The target is iron-sulfur cluster assembly accessory protein HemY.

Target sequence, possibly a single domain: MLDQNFTITQNAEHKIKELLVTEAPESRFRIRVLGGGCSGFKYDYKFDSNLAKTDKFFADGLVVIDELSLTLLMNSILDYHEDLGGAGFIVKNPNTSAKCGCGNSFSI

Starting nanobody, numbered sequentially along the chain: EVQLVESGGGVVQPGGSLRLSCVASRIDVSRVRMAWYRQTPGNQRDWLATIFSGGLISYADSVKGRFTVSRDNAKNTVYLQMNSLRPEDTALYYCRDLAYLYWGQGTLVTVSS

Structure prediction before any mutation:
């Protein structure tokens, strides 16, 4: 598929916009997949005003993902949940075969 | 390609007001972050304010309370209302889209007696 299938829910987009208000002016929400975590890979979220040549943009430029991370995030959905048990960003990744109880680690 | 055209600059006395416009083409200002910057000779462009697609606005401390950003989606236009202008506000003012990072060509504001 020529376009990368990564989607962001309205909840996540709204929360990203709220958080960006206090960040550096040209910041974007960066999602990375890093080695580590209890299942071999983990999601890392940060606000980043820098861009790299391999960066791909989502949500009209609010979200940036490097090409390597994007290969592990294909067909994923970024959501944001807030309930009595806590609040946080969640990646719903159909490519995973296992995850820890924390929900922030996965394996392929 | 995205095109951004600023207008409304001019000469004004200290304490005066001006309203700048940024008309956008080939980008929907209601869907992306739009920002205002200014530049004095020999300096980098300074961020002034950002309006988010949902209407949230953030301002630099240097202009908070004096400058107001607004947007007219039907005209695909972003505005900068500048009040209580000071000589240090003299600069070339730019709008910018923060999705694809296009710049306008700028409009000059001169604040002098």
């Amino acid at each position: 598929m020529l376009d990368q299938n990564f989607t962001i829910t309205q909840n996540a987009e709204h929360k990203i916009k709220e958080l960006l208000v206090t960040e550096a002016p040209e910041s974007r929400f960066r999602i990375r997949v890093l080695g580590g975590g209890c299942s071999g890979f983990k999601y890392d979220y940060k606000f980043d005003s820098n861009l790299a040549k391999t960066d791909k943009f989502f949500a009209d430029g609010l979200v940036v993902i490097d090409e390597l991370s994007l290969t592990l995030l294909m067909n994923s959905i970024l959501d944001y949940h807030e309930d009595l048990g806590g609040a946080g960003f969640i990646v719903k990744n159909p490519n995973t075969s296992a995850k820890c109880g924390c929900g922030n680690s996965f394996s392929i | 390609e995205v095109q951004l055209v600023e207008s409304g600059g001019g000469v004004v006395q200290p304490g005066g007001s001006l309203r700048l416009s940024c008309v956008a083409s080939r980008i929907d200002v209601s869907r992306v972050r739009m920002a205002w910057y200014r530049q004095t000779p020999g300096n980098q462009r300074d961020w002034l304010a950002t309006i988010f697609s949902g209407g949230l606005i953030s301002y630099a401390d240097s202009v908070k309370g004096r400058f107001t950003v607004s947007r007219d989606n039907a005209k695909n236009t972003v505005y900068l209302q500048m009040n209580s202008l000071r000589p240090e506000d003299t600069a070339l003012y730019y709008c910018r889209d923060l999705a694809y990072l296009y710049w306008g060509q700028g409009t000059l504001v001169t604040v002098s007696s």

All structures and binding changes here are computed predictions, not measurements.

## Trial 1: position 58

Q: What does S58A in CDR2 do to the starting design?

A: It is predicted to bind much more tightly. Ser58 only grazes the target's helical residue Val21, whereas Ala58 packs against it, probably because a methyl suits this nonpolar spot better than a hydroxyl. The binder's Ser53 also gains a backbone hydrogen bond to target Lys17, and its Leu56 now packs against that lysine. This design becomes the parent.

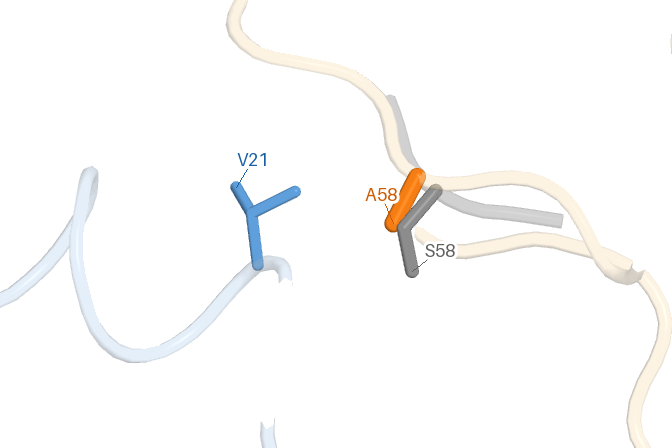
S58A beside target Val21, with the old side chain gray, the new one orange and target residues blue. Only one of the repeated predictions is pictured each time, with dashes for its possible hydrogen bonds; a bond that most other predictions lack is treated as absent in the text.

## Trial 2: positions 32 and 52

Q: What happens with V32L in CDR1 and F52Y in CDR2?

A: The pair is predicted to diminish binding sharply. In the parent, Val32 brushes target Asp60, and Phe52 rests on target Lys17, Leu20 and Val21. The variant has no reliable pose. Tyrosine's hydroxyl may fit poorly on that greasy patch, but the larger Leu32 could also be responsible. Neither is kept.

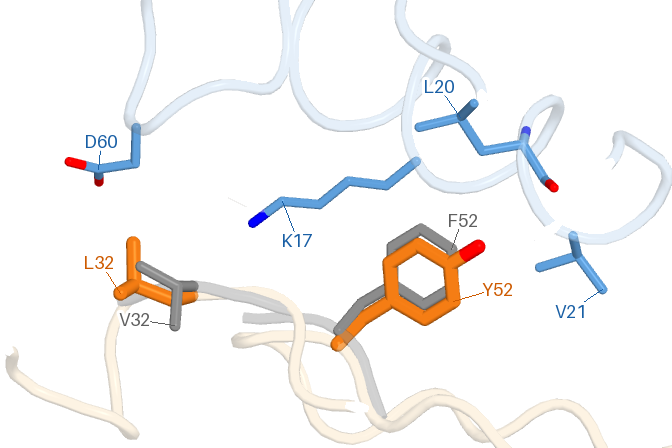
F52Y and V32L with target Lys17, Leu20, Val21 and Asp60.

## Trial 3: position 31

Q: How does R31P in CDR1 fare?

A: Predicted binding is about the same. Arg31 packs against target Asp60 and forms a salt bridge with it, while proline keeps only the packing. The charge pair therefore seems dispensable, at least with proline in its place. The parent retains Arg31.

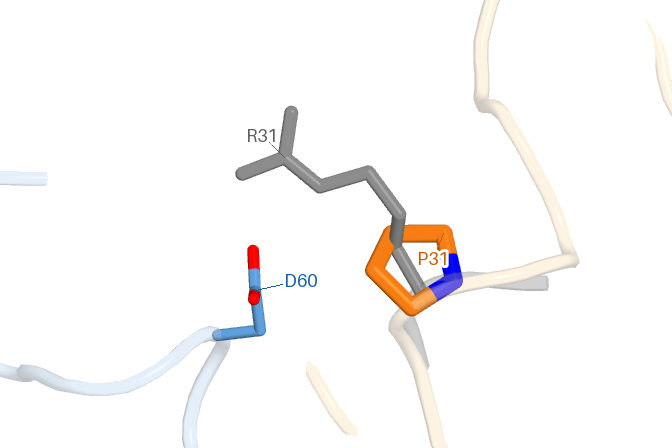
R31P next to target Asp60.

## Trial 4: position 58

Q: What is the effect of A58D in CDR2?

A: The variant is predicted to bind far more weakly. Ala58 sits against target Val21, and with aspartate no dependable pose emerges. A likely reason is the cost of stripping water from a carboxylate beside a hydrophobic side chain. Alanine stays.

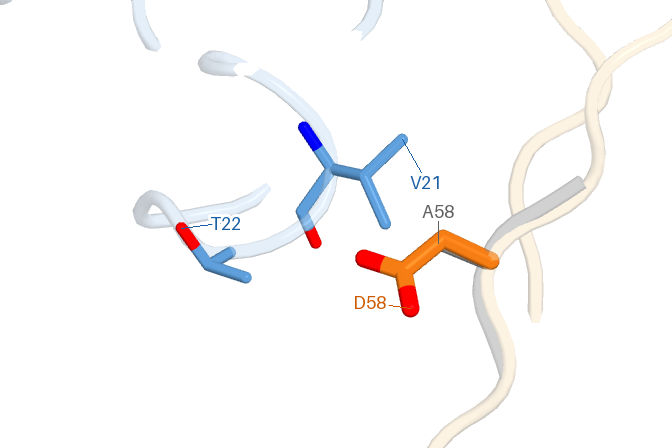
A58D laid onto the parent's pose, near target Val21 and Thr22.

## Trial 5: positions 57 and 58

Q: What about I57T with A58N, both in CDR2?

A: Together they are predicted to diminish binding greatly. Ile57 has no consistent target contact, Ala58 packs on target Val21, and the variant cannot be placed with confidence. Asparagine, like aspartate, may be too large and polar for position 58, although Thr57 could contribute. Both are dropped.

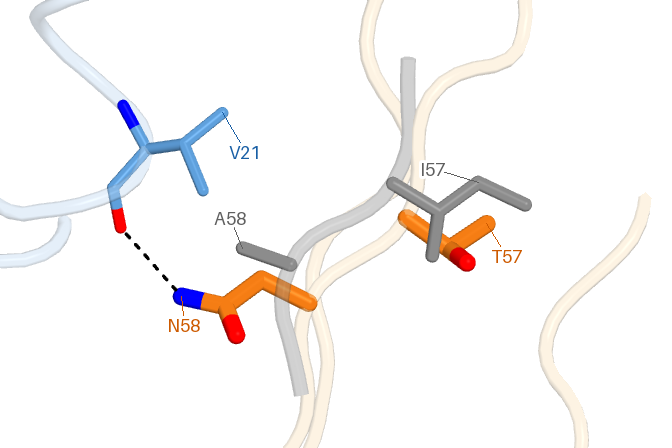
A58N and I57T near target Val21.

## Trial 6: positions 57 and 101

Q: What comes of pairing I57L in CDR2 with L101R in CDR3?

A: This combination is predicted to boost binding. Leu57 lightly touches target Val21, where isoleucine had no steady contact. Leu101 only skims target Arg28, but Arg101 hydrogen-bonds to the backbones of target Glu26 and Ser49, and the binder's Leu98 gains packing against Glu26. These contacts plausibly outweigh the repulsion between Arg101 and Arg28, though neither mutation is tested alone. Both enter the new parent.

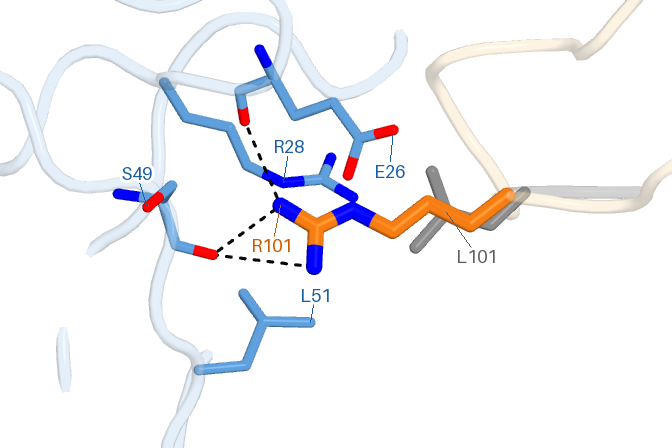
L101R among target Glu26, Arg28, Ser49 and Leu51.

## Trial 7: positions 31 and 52

Q: How does the parent respond to R31M in CDR1 and F52G in CDR2?

A: It is predicted to bind much more weakly. Methionine cannot form Arg31's salt bridge with target Asp60, and glycine removes the ring covering target Lys17, Leu20 and Val21. No trustworthy pose remains. Since R31P tolerates losing the bridge, the missing ring is the likelier cause. The parent is unchanged.

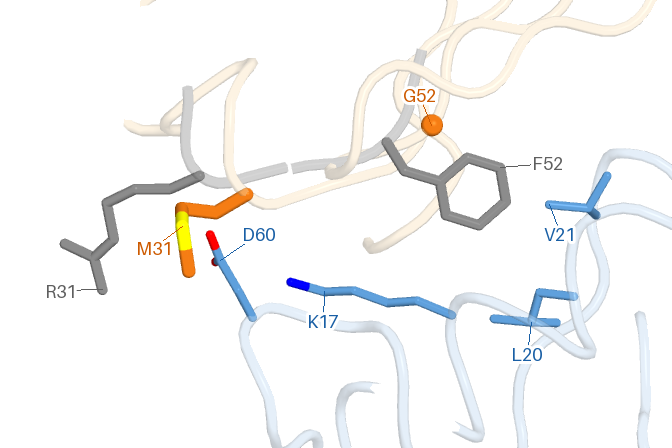
F52G and R31M with target Lys17, Leu20, Val21 and Asp60.

## Trial 8: positions 31 and 99

Q: What do R31L in CDR1 and A99G in CDR3 do?

A: They are predicted to diminish binding substantially. Leu31 gives up the salt bridge and, unlike proline, most of the packing with target Asp60. Gly99 preserves alanine's backbone hydrogen bond to target Arg28. The contacts explain the size of the drop only partly; glycine may also make CDR3 floppier. Neither mutation carries forward.

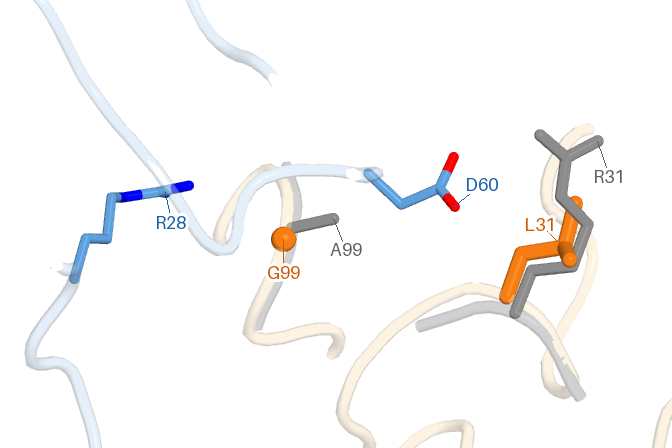
A99G and R31L near target Arg28 and Asp60.

## Trial 9: positions 52 and 101

Q: What follows from F52Y in CDR2 together with R101Y in CDR3?

A: The design is predicted to bind far more weakly. Its pose is too uncertain to read new contacts. The mutations disturb both Phe52's packing on the target helix and Arg101's hydrogen bonds to target Glu26 and Ser49. A second large loss involving Tyr52 casts suspicion on its hydroxyl without isolating it. The parent stands.

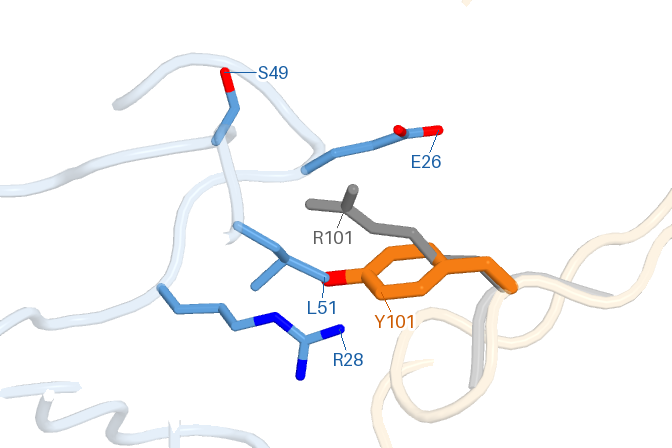
R101Y laid onto the parent's pose, with target Glu26, Arg28, Ser49 and Leu51.

## Trial 10: positions 53 and 96

Q: How do S53W in CDR2 and R96Y in CDR3 fare?

A: They are predicted to diminish binding severely. Trp53 trades serine's hydrogen bond to target Lys17 for packing on Lys17 and Leu62. Tyr96 loses arginine's salt bridge with target Glu26 and merely grazes target Arg28.

The pose shifts: the binder's Arg31 leaves target Asp60, and its Arg33 leaves target Leu62 and comes near the like-charged Arg28. New hydrogen bonds, from binder Arg33 to the target's Pro25 backbone and binder Tyr100 to Asp60, apparently cannot compensate. Both mutations are discarded.

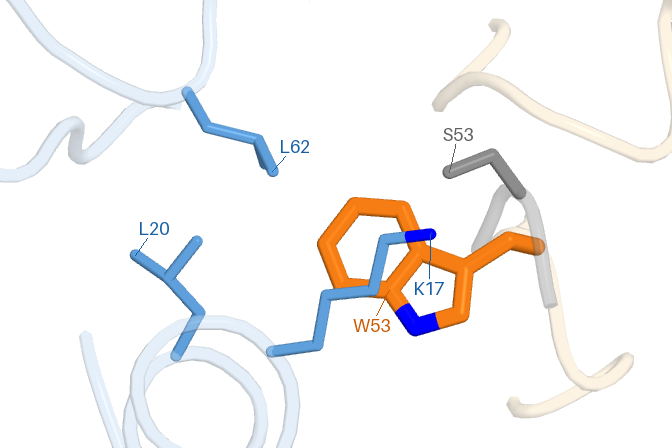
S53W with target Lys17, Leu20 and Leu62.

## Trial 11: position 55

Q: What does G55P in CDR2 change?

A: Predicted binding hardly moves. Neither glycine nor proline makes a lasting target contact here, and the loop seems to accept the stiffer residue. The parent keeps Gly55.

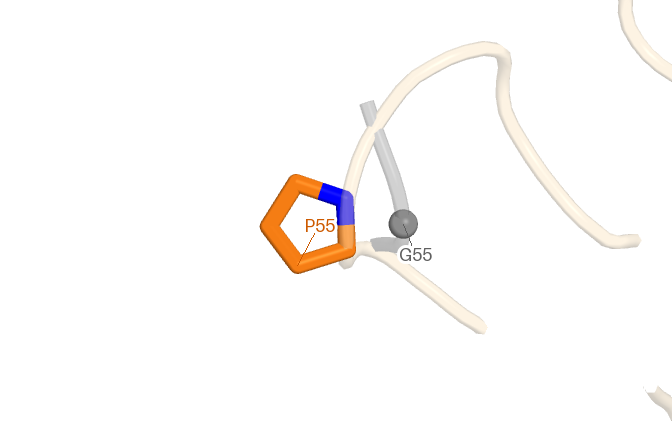
G55P, with no target residue close enough to draw.

## Trial 12: positions 31 and 101

Q: What is the result of R31G in CDR1 plus R101T in CDR3?

A: The variant is predicted to bind more weakly. Gly31 has only faint contact with target Asp60 and no salt bridge. Thr101 brushes target Arg28 and seems too short to bond to the backbones of target Glu26 and Ser49. The binder's Leu98 also stops packing on Glu26. Either mutation could matter, and both arginines stay.

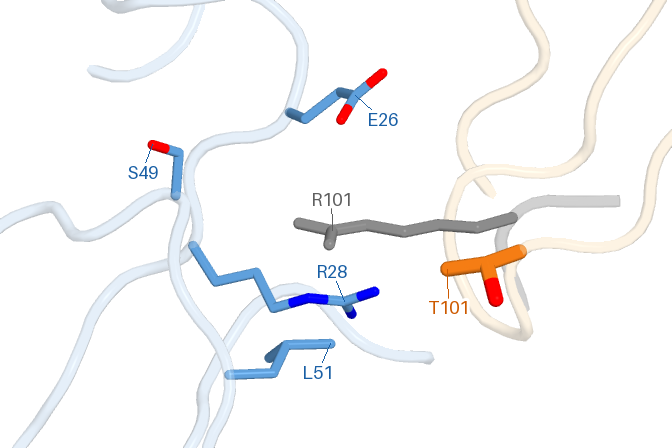
R101T among target Glu26, Arg28, Ser49 and Leu51.

## Trial 13: positions 52 and 56

Q: What happens when CDR2 takes F52M and L56Q?

A: The pair is predicted to diminish binding markedly. Met52 still packs on target Leu20 and Val21 but loses Lys17. Leu56 lies against target Lys17, Glu18 and Val21, whereas polar Gln56 only skims Lys17 and Val21. The binder's Arg33 swaps target Leu62 for Leu20, and its Leu98 loses packing on target Glu26. Thinner hydrophobic cover over the helix is a plausible cause. Neither is adopted.

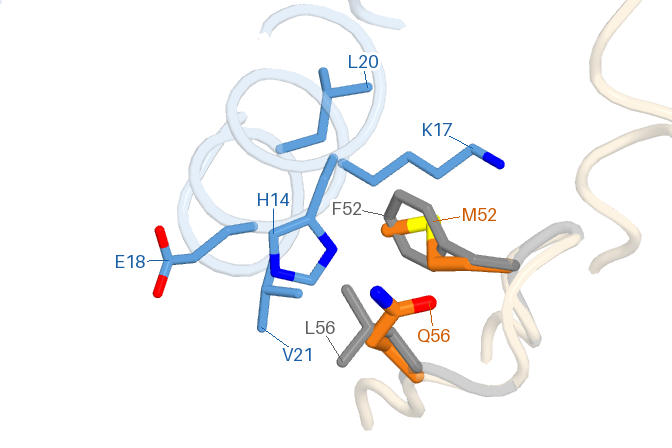
F52M and L56Q with target His14, Lys17, Glu18, Leu20 and Val21.

## Trial 14: position 33

Q: What is the effect of R33A in CDR1?

A: This single mutation is predicted to diminish binding greatly. Arg33 hydrogen-bonds to the backbone of target Ser27 and packs on target Leu62; with alanine, no credible pose is found. Arginine's long stem and polar tip probably anchor the binder in ways a methyl cannot. Arg33 remains.

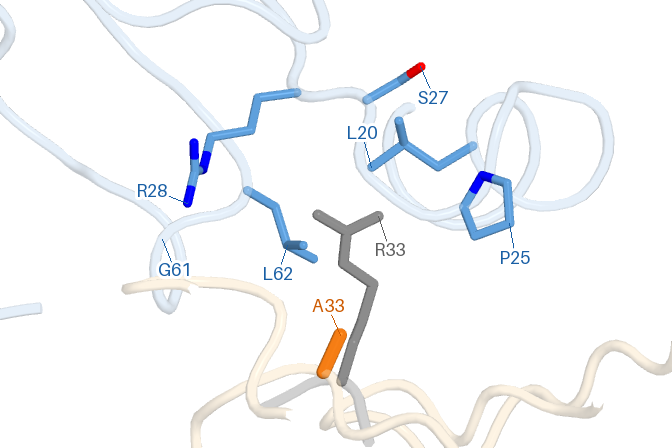
R33A with target Leu20, Pro25, Ser27, Arg28, Gly61 and Leu62.

## Trial 15: positions 58 and 101

Q: What if A58S in CDR2 and R101L in CDR3 restore the starting residues?

A: The design is predicted to bind more weakly. Ala58 touches target Val21 only lightly in this parent, and Ser58 gains a hydrogen bond to that residue's backbone. Leu101, however, forfeits the bonds to target Glu26 and Ser49 and just grazes target Arg28 and Leu51, while binder Leu98 loses its Glu26 packing. The result fits trials 1 and 6 but cannot divide the cost between the mutations. The parent holds.

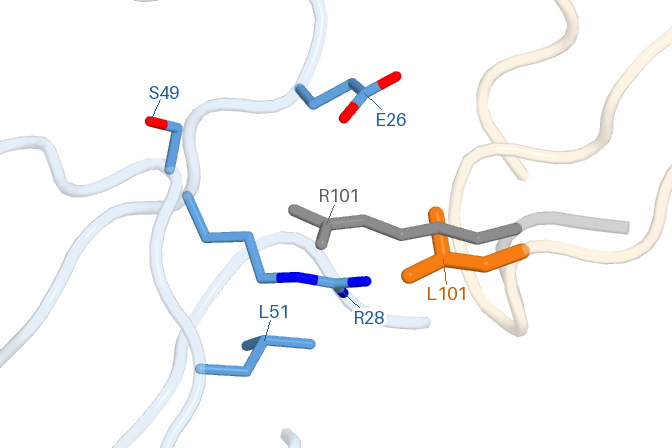
R101L among target Glu26, Arg28, Ser49 and Leu51.

## Trial 16: positions 55 and 99

Q: What do G55P in CDR2 and A99Y in CDR3 do together?

A: The variant is predicted to bind more tightly. Pro55 again has no steady target contact. Tyr99 keeps the backbone hydrogen bond to target Arg28 and adds packing against target Phe57, Asp60 and Gly61, and the binder's Arg96 gains packing on target Glu26. Because G55P alone is neutral in this same parent, the gain probably comes from tyrosine covering surface that alanine cannot reach. Both are kept.

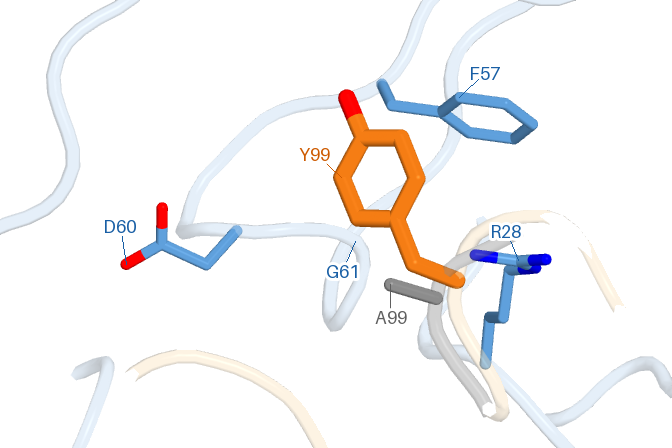
A99Y with target Arg28, Phe57, Asp60 and Gly61.

## The best design

Q: Which design comes out on top?

A: The trial 16 design, carrying G55P, I57L, S58A, A99Y and L101R, is predicted to bind much more tightly than the start, with a confidently modelled interface.

Final sequence: EVQLVESGGGVVQPGGSLRLSCVASRIDVSRVRMAWYRQTPGNQRDWLATIFSGPLLAYADSVKGRFTVSRDNAKNTVYLQMNSLRPEDTALYYCRDLYYRYWGQGTLVTVSS

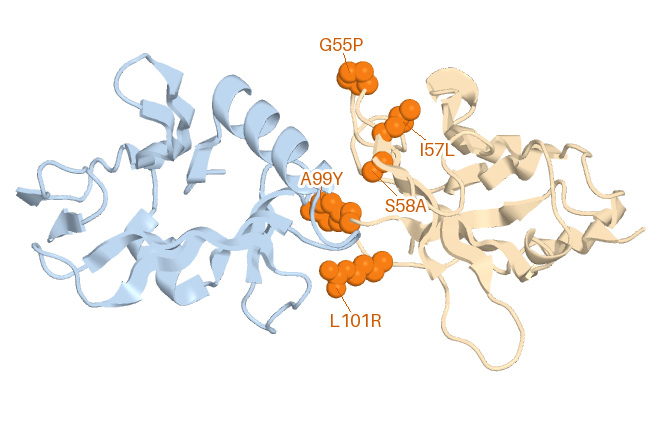
The final complex, with the target pale blue, the binder pale orange and side chains that differ from the start as orange spheres.

## What the target wants

Q: What do the predictions favor in a binder?

A: Over the target helix at Lys17, Leu20 and Val21, they favor nonpolar side chains: the binder's Phe52, Leu56 and a small Ala58, with Ser53 hydrogen-bonding to Lys17.

Along target residues 25 to 28, they favor long hydrogen-bonding side chains. The binder's Arg33 reaches the Ser27 backbone, while its Arg96 and Arg101 form salt bridges with Glu26 in the final model. Framework Tyr37 and Trp47, never varied, contact Glu26 and Pro25. The backbones of binder residues 98 and 99 bond to target Arg28, and an aromatic ring at 99 appears to suit the surface around target Phe57.

Proline is tolerated at binder positions 31 and 55. The predictions argue most clearly against cutting Arg33 to alanine or putting aspartate at 58. Replacing Phe52, Arg96 or Arg101 also looks unfavorable, though that evidence comes only from paired mutations.